# Shaping a nanobody against phosphoglycerate dehydrogenase

A site that mixes greasy and charged side chains poses a chemical problem: a binder must cover the nonpolar surface without stranding polar groups away from water. Here the target is phosphoglycerate dehydrogenase from Bifidobacterium moukalabense, possibly a single domain of it, and the binder is a nanobody. All structures and binding effects below are inferred by computation, not observed in experiments.

Target sequence: MNNVLSIAWKLEWLQVHGYVREINGEQTLSTKALSLISKVPVVRLRLAVAKGMLEEGNTFHIPEDMLRDMRRGIKELQAKYNTTSMIEILYAEATK

Starting nanobody: EVQLVESGGGLVQAGGSLRLSCVASGITIDNQIMAWYRQPPGNERDWVATIAEFFKLYADSVKGRFTVSRDNAKNTLYLQMNSLEPEDTATYYCWDDNNDIWGQGTLVTVSS

The two are predicted to dock like this:
């Protein structure tokens, strides 16, 4: 029945499993989800949160080295899955 | 061909506001990692802000004053700049990180 899962279905799955939540009408990644799509280790992201650099929600400030590492990881996964959709990438990483 | 065209730059007094636009053609930007950079006169190009599907990132120097956004229907990236200071004077560039395409830039001059 689920040979081809829709984006909407994958988003709902991600929401039920705690990777994405809605805050003030906007979809927001958990720290674990951000780690999965960027390949930045979760401990590094949690340290940034503790320093007030990276917060839950959809707006952050970070140093350039973390920006570069996140960019590289996202682009590697975009190439791996041949898509720019973060929902598709996150679902694939979360369910492998 | 992917093209990015910035507009909205100009001369503004310190404390003022400007909104920069970056119109994309040849690609839909809604899933792209897009960014604003600026190059002050005689200096290197500095990162300002990044927008992705689920998050926005800002340099410390513009936190609380600048807001990046996009309008998918118009295929346009925006930078709202408030509380402008003379050190914000620069040529501002829009960048599509996925295609490594830059716009030609728009000059912002902030006078005291």
């Amino acid at each position: 029945m689920n040979n081809v899962l829709s984006i909407a279905w994958k988003l709902e799955w991600l929401q039920v499993h705690g990777y994405v939540r809605e805050i003030n009408g906007e979809q927001t990644l958990s720290t674990k989800a951000l780690s999965l799509i960027s390949k930045v280790p979760v401990v590094r992201l949690r340290l940034a949160v503790a320093k007030g650099m990276l917060e839950e929600g959809n707006t952050f400030h970070i140093p350039e080295d973390m920006l570069r590492d996140m960019r590289r990881g996202i682009k590697e996964l975009q190439a791996k899955y041949n898509t720019t959709s973060m929902i598709e990438i996150l679902y694939a990483e979360a369910t492998k | 061909e992917v093209q990015l065209v910035e507009s909205g730059g100009g001369l503004v007094q310190a404390g003022g506001s400007l909104r920069l636009s970056c119109v994309a053609s040849g690609i839909t930007i809604d899933n792209q990692i897009m960014a604003w950079y600026r190059q002050p006169p005689g200096n290197e190009r500095d990162w300002v802000a990044t927008i992705a599907e689920f998050f926005k990132l800002y340099a410390d120097s513009v936190k609380g004053r600048f807001t990046v956004s996009r309008d998918n229907a118009k295929n346009t990236l925006y930078l709202q700049m408030n509380s402008l200071e003379p050190e914000d004077t620069a040529t501002y560039y829009c960048w599509d990180d996925n295609n490594d395409i830059w716009g030609q830039g728009t000059l912002v001059t902030v006078s005291s």

Numbering runs sequentially along each chain, without an antibody scheme. Mutations always belong to the binder, and the starting nanobody is the first lead.

## Design 1: F54I

Seemingly, the F54I variant's predicted affinity is about the same as the current lead's. In the binder's CDR2 loop, Phe54 rests against target Gln27, Leu29, Met86 and Ile87. Isoleucine gives up Gln27 but keeps the three nonpolar partners, suggesting that an aromatic ring is not essential. Nearby, hydrogen bonds form to target residues 84, 85 and 87 while binder Phe55 loses some packing. The mutation is not kept.

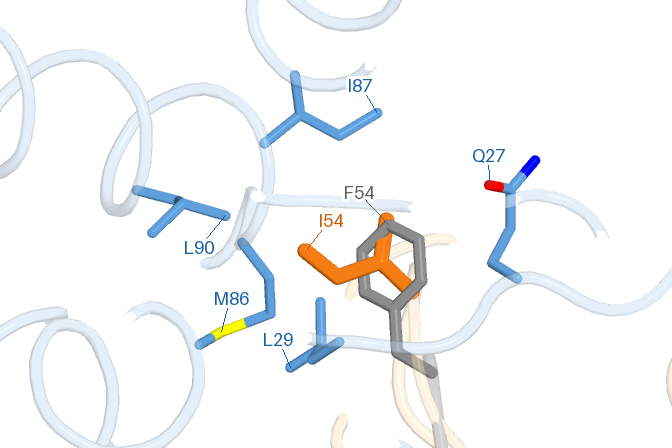
F54I beside target Gln27, Leu29, Met86 and Ile87, with the old side chain gray, the new one orange and target residues blue. The close-ups each come from a single predicted structure, whose polar contacts are dashed; the text goes by what most predictions agree on, which may be fewer bonds.

## Design 2: F55G/W95F

As a result of F55G/W95F, much predicted affinity is lost, and no reliable binding geometry emerges. Binder Phe55 had contacted target Leu34, Phe60, Met70 and Met86, while Trp95 in CDR3 lay against target Arg71. Glycine probably leaves that greasy patch uncovered, though the smaller ring at 95 may contribute.

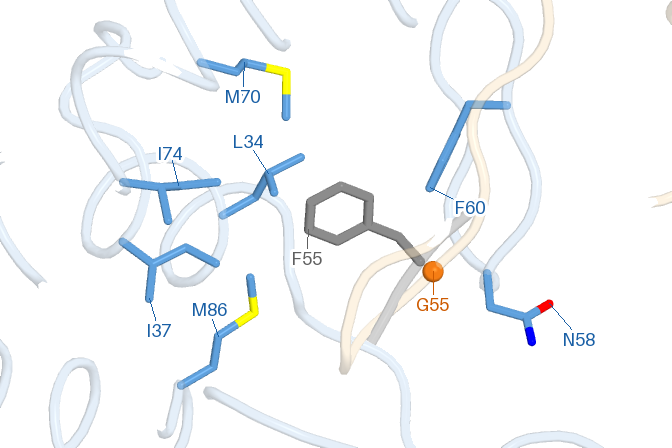
F55G, laid onto the earlier design's pose, near target Leu34, Phe60, Met70 and Met86.

## Design 3: N31E/F54Y

Note on N31E/F54Y: predicted binding stays roughly put. Asn31 in CDR1 only grazes target Thr84, whereas glutamate hydrogen-bonds to it and lies against both Thr84 and Ser85. Tyr54 keeps the same partners as phenylalanine. The added contacts bring no net benefit, so the lead is unchanged.

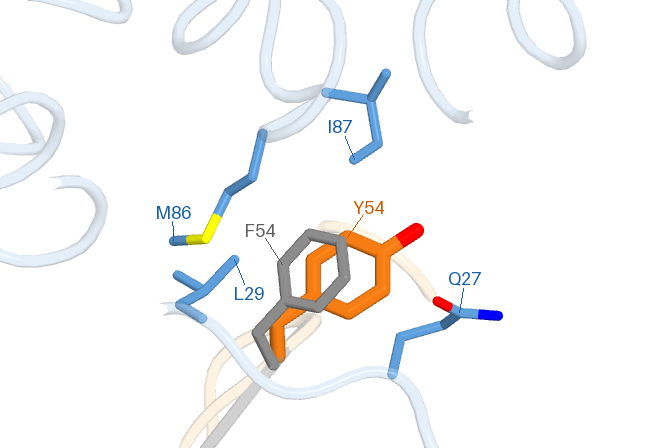
F54Y beside target Gln27, Leu29, Met86 and Ile87.

## Design 4: N98L

The N98L variant is predicted to show far weaker binding than the current lead, and the model cannot place it with confidence. Asn98 in CDR3 had hydrogen-bonded to Gln78 on a target helix. Leucine is similar in size but lacks the amide, so this single mutation suggests that polarity matters here.

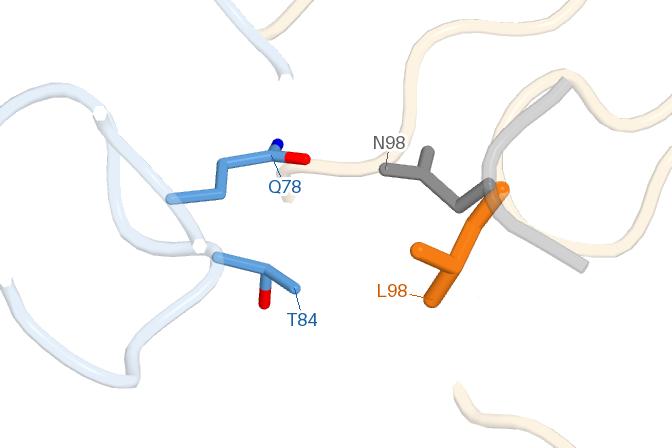
N98L near target Gln78 and Thr84.

## Design 5: F54S/L57G

The predicted affinity of F54S/L57G is far lower than the current lead's, with no dependable pose. Serine removes the ring covering target Leu29, Met86 and Ile87, and glycine removes the CDR2 leucine touching target Phe60 and Ile62. Stripping so much nonpolar surface is a plausible cause, but the two effects cannot be separated.

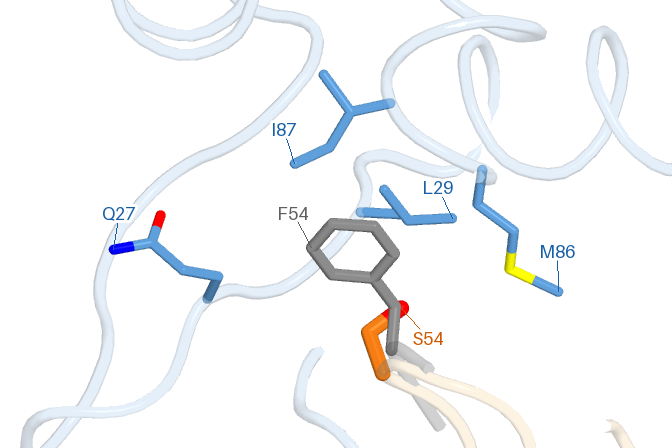
F54S, laid onto the earlier design's pose, near target Gln27, Leu29, Met86 and Ile87.

## Design 6: Q32R/A52G

With Q32R/A52G, predicted affinity is largely lost and the binder's placement becomes uncertain. Gln32 in CDR1 had just brushed target Thr84, and Ala52 in CDR2 touched target Met86. Arginine adds bulk and charge, while glycine removes a methyl group and may loosen the loop. Either could be responsible.

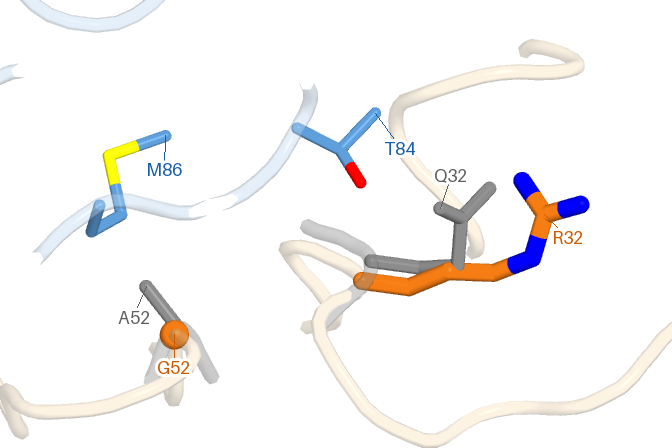
Q32R/A52G near target Thr84 and Met86.

## Design 7: N31T

Note on N31T: predicted binding goes up. Where asparagine hardly reached target Thr84, threonine hydrogen-bonds to it and nestles against Thr84 and Ser85. Binder Asp97 also gains packing with target Lys75, while binder Trp95 leaves target Arg71. Glu31 made similar contacts without a gain, albeit alongside F54Y, so threonine's compact, uncharged side chain may matter as much as its bond. This becomes the current lead.

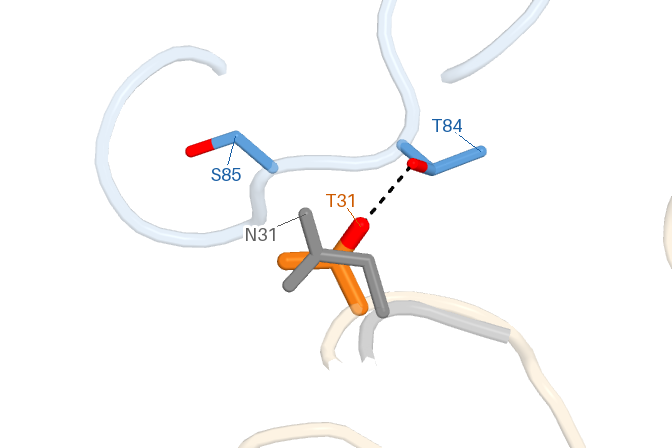
N31T beside target Thr84 and Ser85.

## Design 8: F55M/L57A

The F55M/L57A variant is predicted to bind more strongly than the current lead. Met55 keeps the phenylalanine's contacts with target Leu34, Ile74 and Met86 and exchanges Met70 for Ile37. Shortening Leu57 to alanine trades target Ile62 and Met70 for Leu67, and binder Ile33 loses its packing with target Ile74. A flexible chain and a smaller neighbor may together fit this nonpolar surface better. Both mutations are carried forward.

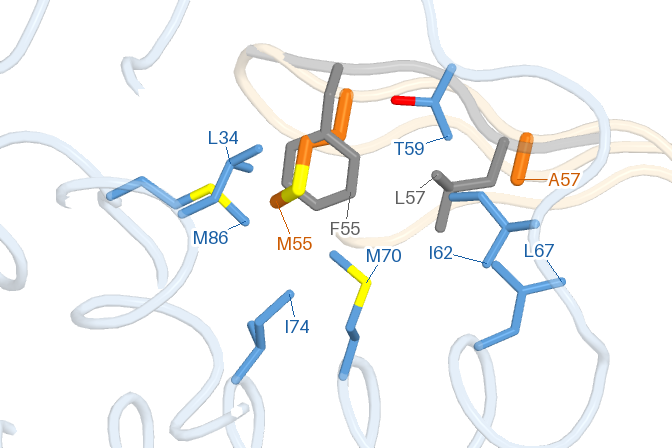
F55M/L57A among target Leu34, Ile62, Leu67, Met70, Ile74 and Met86.

## Design 9: I33L/F54Y

Compared with the current lead, I33L/F54Y has far lower predicted affinity and no trustworthy pose. Ile33 in CDR1 had only skimmed target Ile74, Lys75 and Gln78, and tyrosine at 54 was tolerated in design 3. The old contacts do not explain so large a drop from two conservative changes.

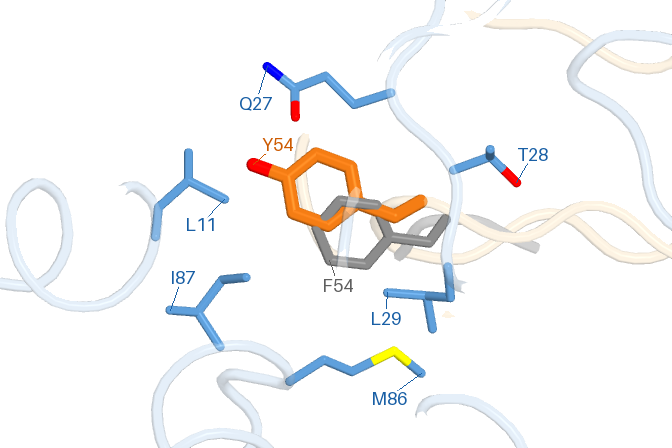
F54Y near target Gln27, Leu29, Met86 and Ile87.

## Design 10: D97E

As a result of D97E, affinity is predicted to fall. Asp97 in CDR3 forms salt bridges with target Arg71 and Lys75. Glutamate preserves both, but loses the packing and backbone hydrogen bond with Lys75, and binder Gln32 loses a bond to target Thr84. New packing by binder Ile33 and a salt bridge from binder Lys56 to target Glu26 do not compensate. Side-chain length apparently matters even when charge is conserved.

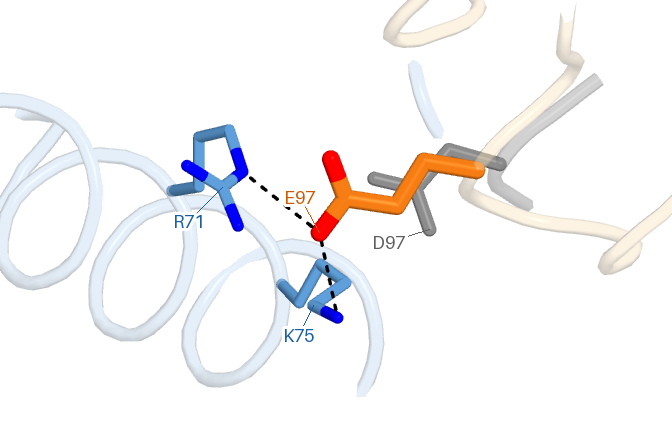
D97E beside target Arg71 and Lys75.

## Design 11: T31M/N98P

Note on T31M/N98P: predicted binding goes down sharply, leaving no credible pose. The mutations remove the polar side chains at two positions that hydrogen-bond to target Thr84 and Gln78, and proline also constrains the backbone. The result echoes N98L, though Met31 may share the blame.

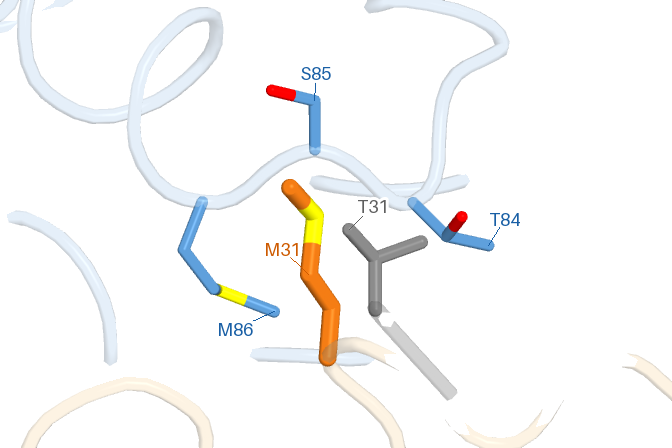
T31M near target Thr84, Ser85 and Met86.

## Design 12: T31V/F54W

The T31V/F54W variant is expected to bind far more weakly than the current lead, and its orientation is unresolved. Valine mimics threonine's shape without a hydroxyl to offer target Thr84. Tryptophan may be too large for the space around target Leu29 and Met86. Neither explanation is tested alone.

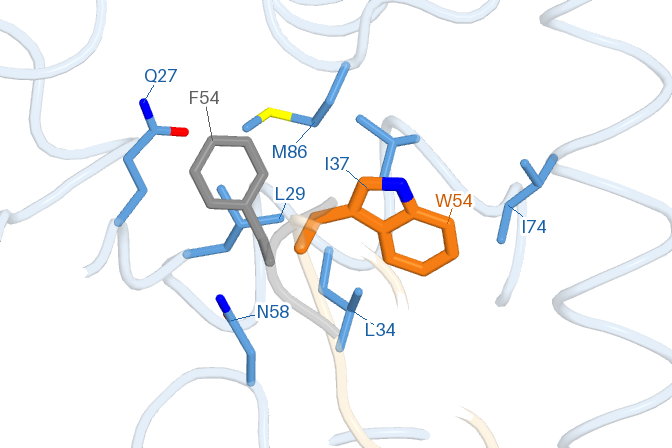
F54W near target Gln27, Leu29, Ile74 and Met86.

## Design 13: A52M/E53Q

Seemingly, A52M/E53Q has higher predicted affinity than the current lead. Ala52 by now makes only glancing contact with target Met86, whereas methionine reaches both Met86 and Ile74. Gln53 sheds the glutamate's charge while retaining its packing and hydrogen bond to the Met86 backbone. Binder Ile33, Thr50 and Phe54 gain contacts with target Lys75, Leu67 and Thr59 respectively, while binder Lys63 leaves target His61. Fuller nonpolar packing and less charge beside it could both help, and the pair joins the lead.

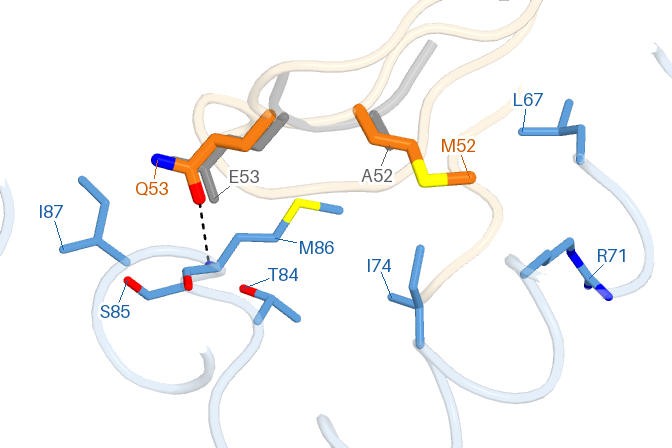
A52M/E53Q near target Ile74, Ser85, Met86 and Ile87.

## Design 14: T31N/M55F

With T31N/M55F, a great deal of predicted affinity is lost. Both positions revert to their starting residues. Asn31 still touches target Thr84 and Ser85 but lacks the hydrogen bond. Phe55 contacts target Leu34 and Met70, giving up methionine's reach to Leu29, Ile74 and Met86. Binder Gln32 and Phe54 also lose hydrogen bonds. The drop is consistent with designs 7 and 8, without apportioning the effect.

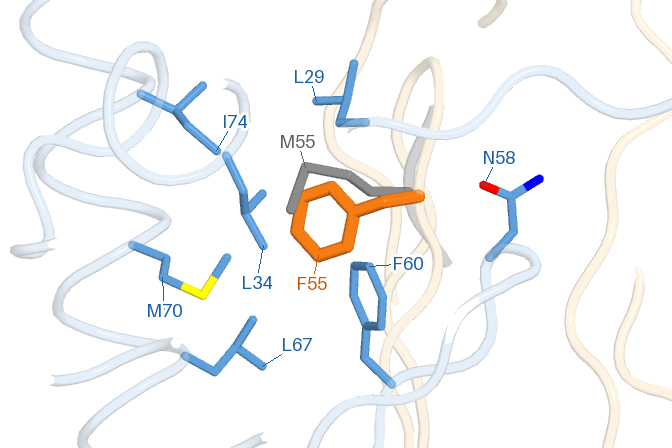
M55F among target Leu29, Leu34, Met70 and Ile74.

## Design 15: I33T/F54G

Note on I33T/F54G: predicted binding drops steeply, and no convincing complex forms. In the current lead, Phe54 spans target Val20, Gln27, Thr28, Leu29, Met86 and Ile87, so glycine probably leaves a sizeable gap. Threonine at 33 may also disturb the packing against target Lys75.

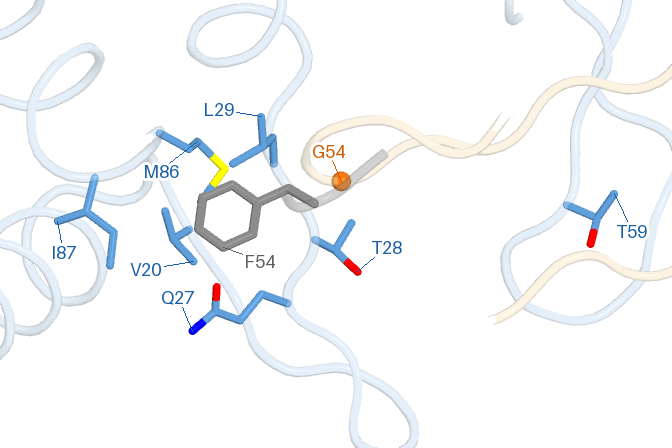
F54G near target Val20, Gln27, Leu29, Met86 and Ile87.

## Design 16: Y58H

The Y58H variant is expected to show binding on par with the current lead. Tyr58 in CDR2 lies against target His61, while histidine makes only faint contact with target Phe60 and Ile62. The tyrosine's packing therefore seems to contribute little. The lead keeps Tyr58.

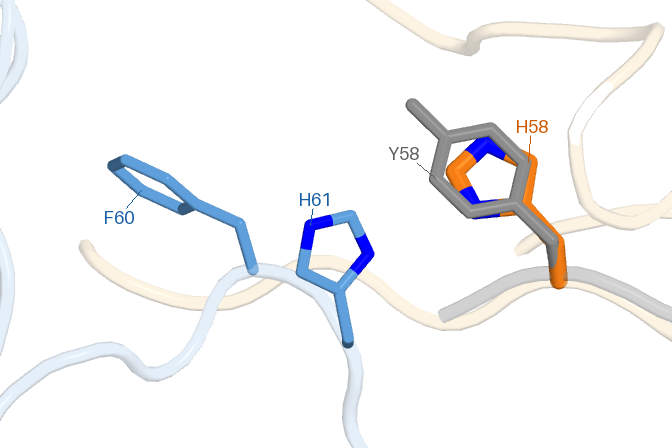
Y58H beside target Phe60 and His61.

## Design 17: A57T

The A57T variant's predicted affinity is lower than the current lead's. Ala57 fits against target Ile62 and Leu67. Threonine keeps Leu67 and replaces the Ile62 packing with a hydrogen bond to that residue's backbone, while binder Met55 gains contact with Ile62. The new bond may not repay the cost of putting a branched, polar group in this nonpolar spot.

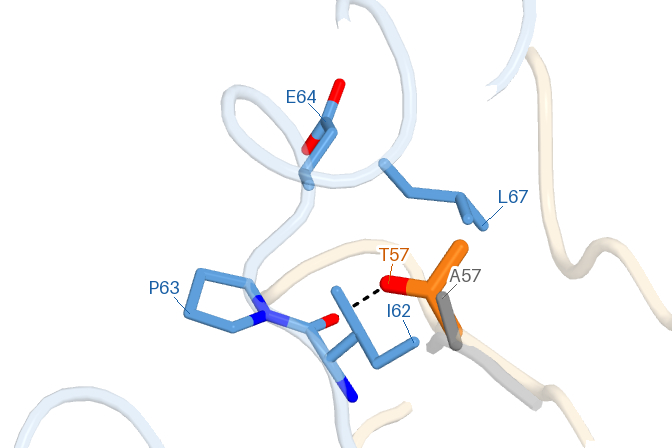
A57T beside target Ile62, Pro63, Glu64 and Leu67.

## Design 18: Q53N/F54M

As a result of Q53N/F54M, predicted affinity falls substantially. Asparagine, one carbon shorter than glutamine, still touches target Met86 but misses the hydrogen bond to its backbone. Met54 loses target Val20, Ile87 and the bond to Thr59. Binder Met52 also loses contact with Met86, so the pair appears to loosen the fit around that residue.

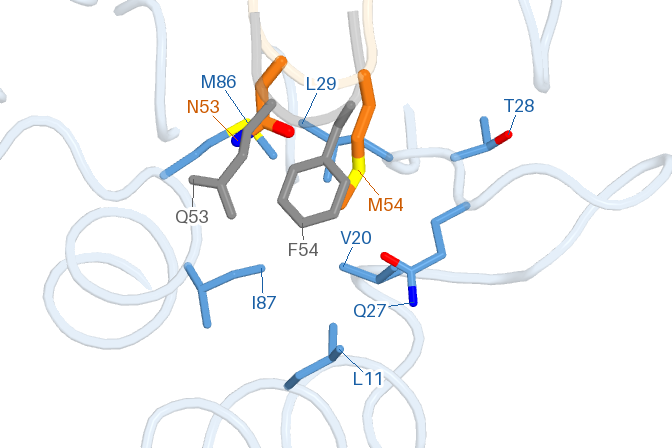
Q53N/F54M near target Val20, Leu29, Met86 and Ile87.

## Design 19: I33L/D97E

Note on I33L/D97E: predicted binding goes down. Leu33 adds target Arg71 to the isoleucine's contact with Lys75. Glu97 again keeps both salt bridges but loses the backbone hydrogen bond to target Lys75. Since D97E alone was unfavorable on an earlier lead, it is the likelier cause.

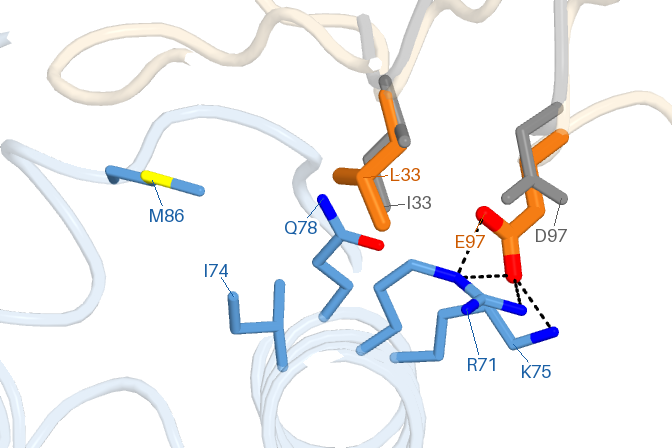
I33L/D97E near target Arg71, Ile74, Lys75 and Gln78.

## What the target wants

The best overall is design 13, carrying N31T/A52M/E53Q/F55M/L57A. It is predicted to bind far better than the starting nanobody, with a confidently modelled interface.

Final nanobody: EVQLVESGGGLVQAGGSLRLSCVASGITIDTQIMAWYRQPPGNERDWVATIMQFMKAYADSVKGRFTVSRDNAKNTLYLQMNSLEPEDTATYYCWDDNNDIWGQGTLVTVSS

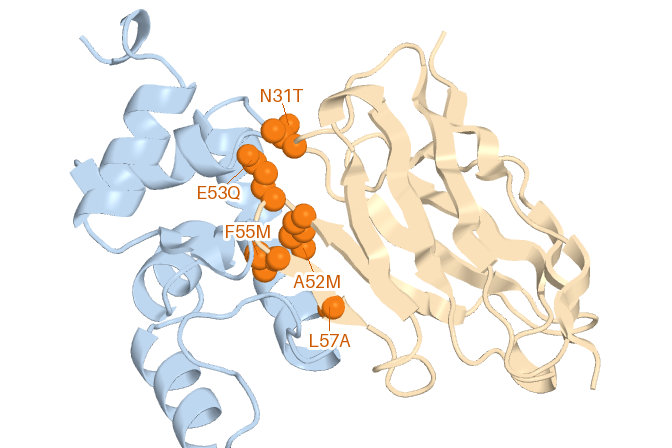
The whole final complex, with the target pale blue, the binder pale orange and side chains that differ from the start as orange spheres.

The predictions favor a nonpolar CDR2 core around target Leu29, Leu34, Ile74 and Met86: flexible methionines at binder positions 52 and 55, a substantial hydrophobe such as phenylalanine at 54, and a small alanine at 57 facing target Ile62 and Leu67. Binder Lys56 adds backbone hydrogen bonds to the target loop from Thr59 to Ile62 and a salt bridge to Glu26, while position 58 appears more forgiving.

Around that core, they favor polar side chains of the proper length: binder Thr31 and Gln32 for target Thr84, Gln53 for the Met86 backbone, Asp97 for Arg71 and Lys75, and Asn98 for Gln78. The clearest changes to avoid are leucine at 98, glutamate at 97 and threonine at 57. On evidence from paired mutations only, the predictions also disfavor glycine in the core, serine or tryptophan at 54, and nonpolar replacements for Thr31.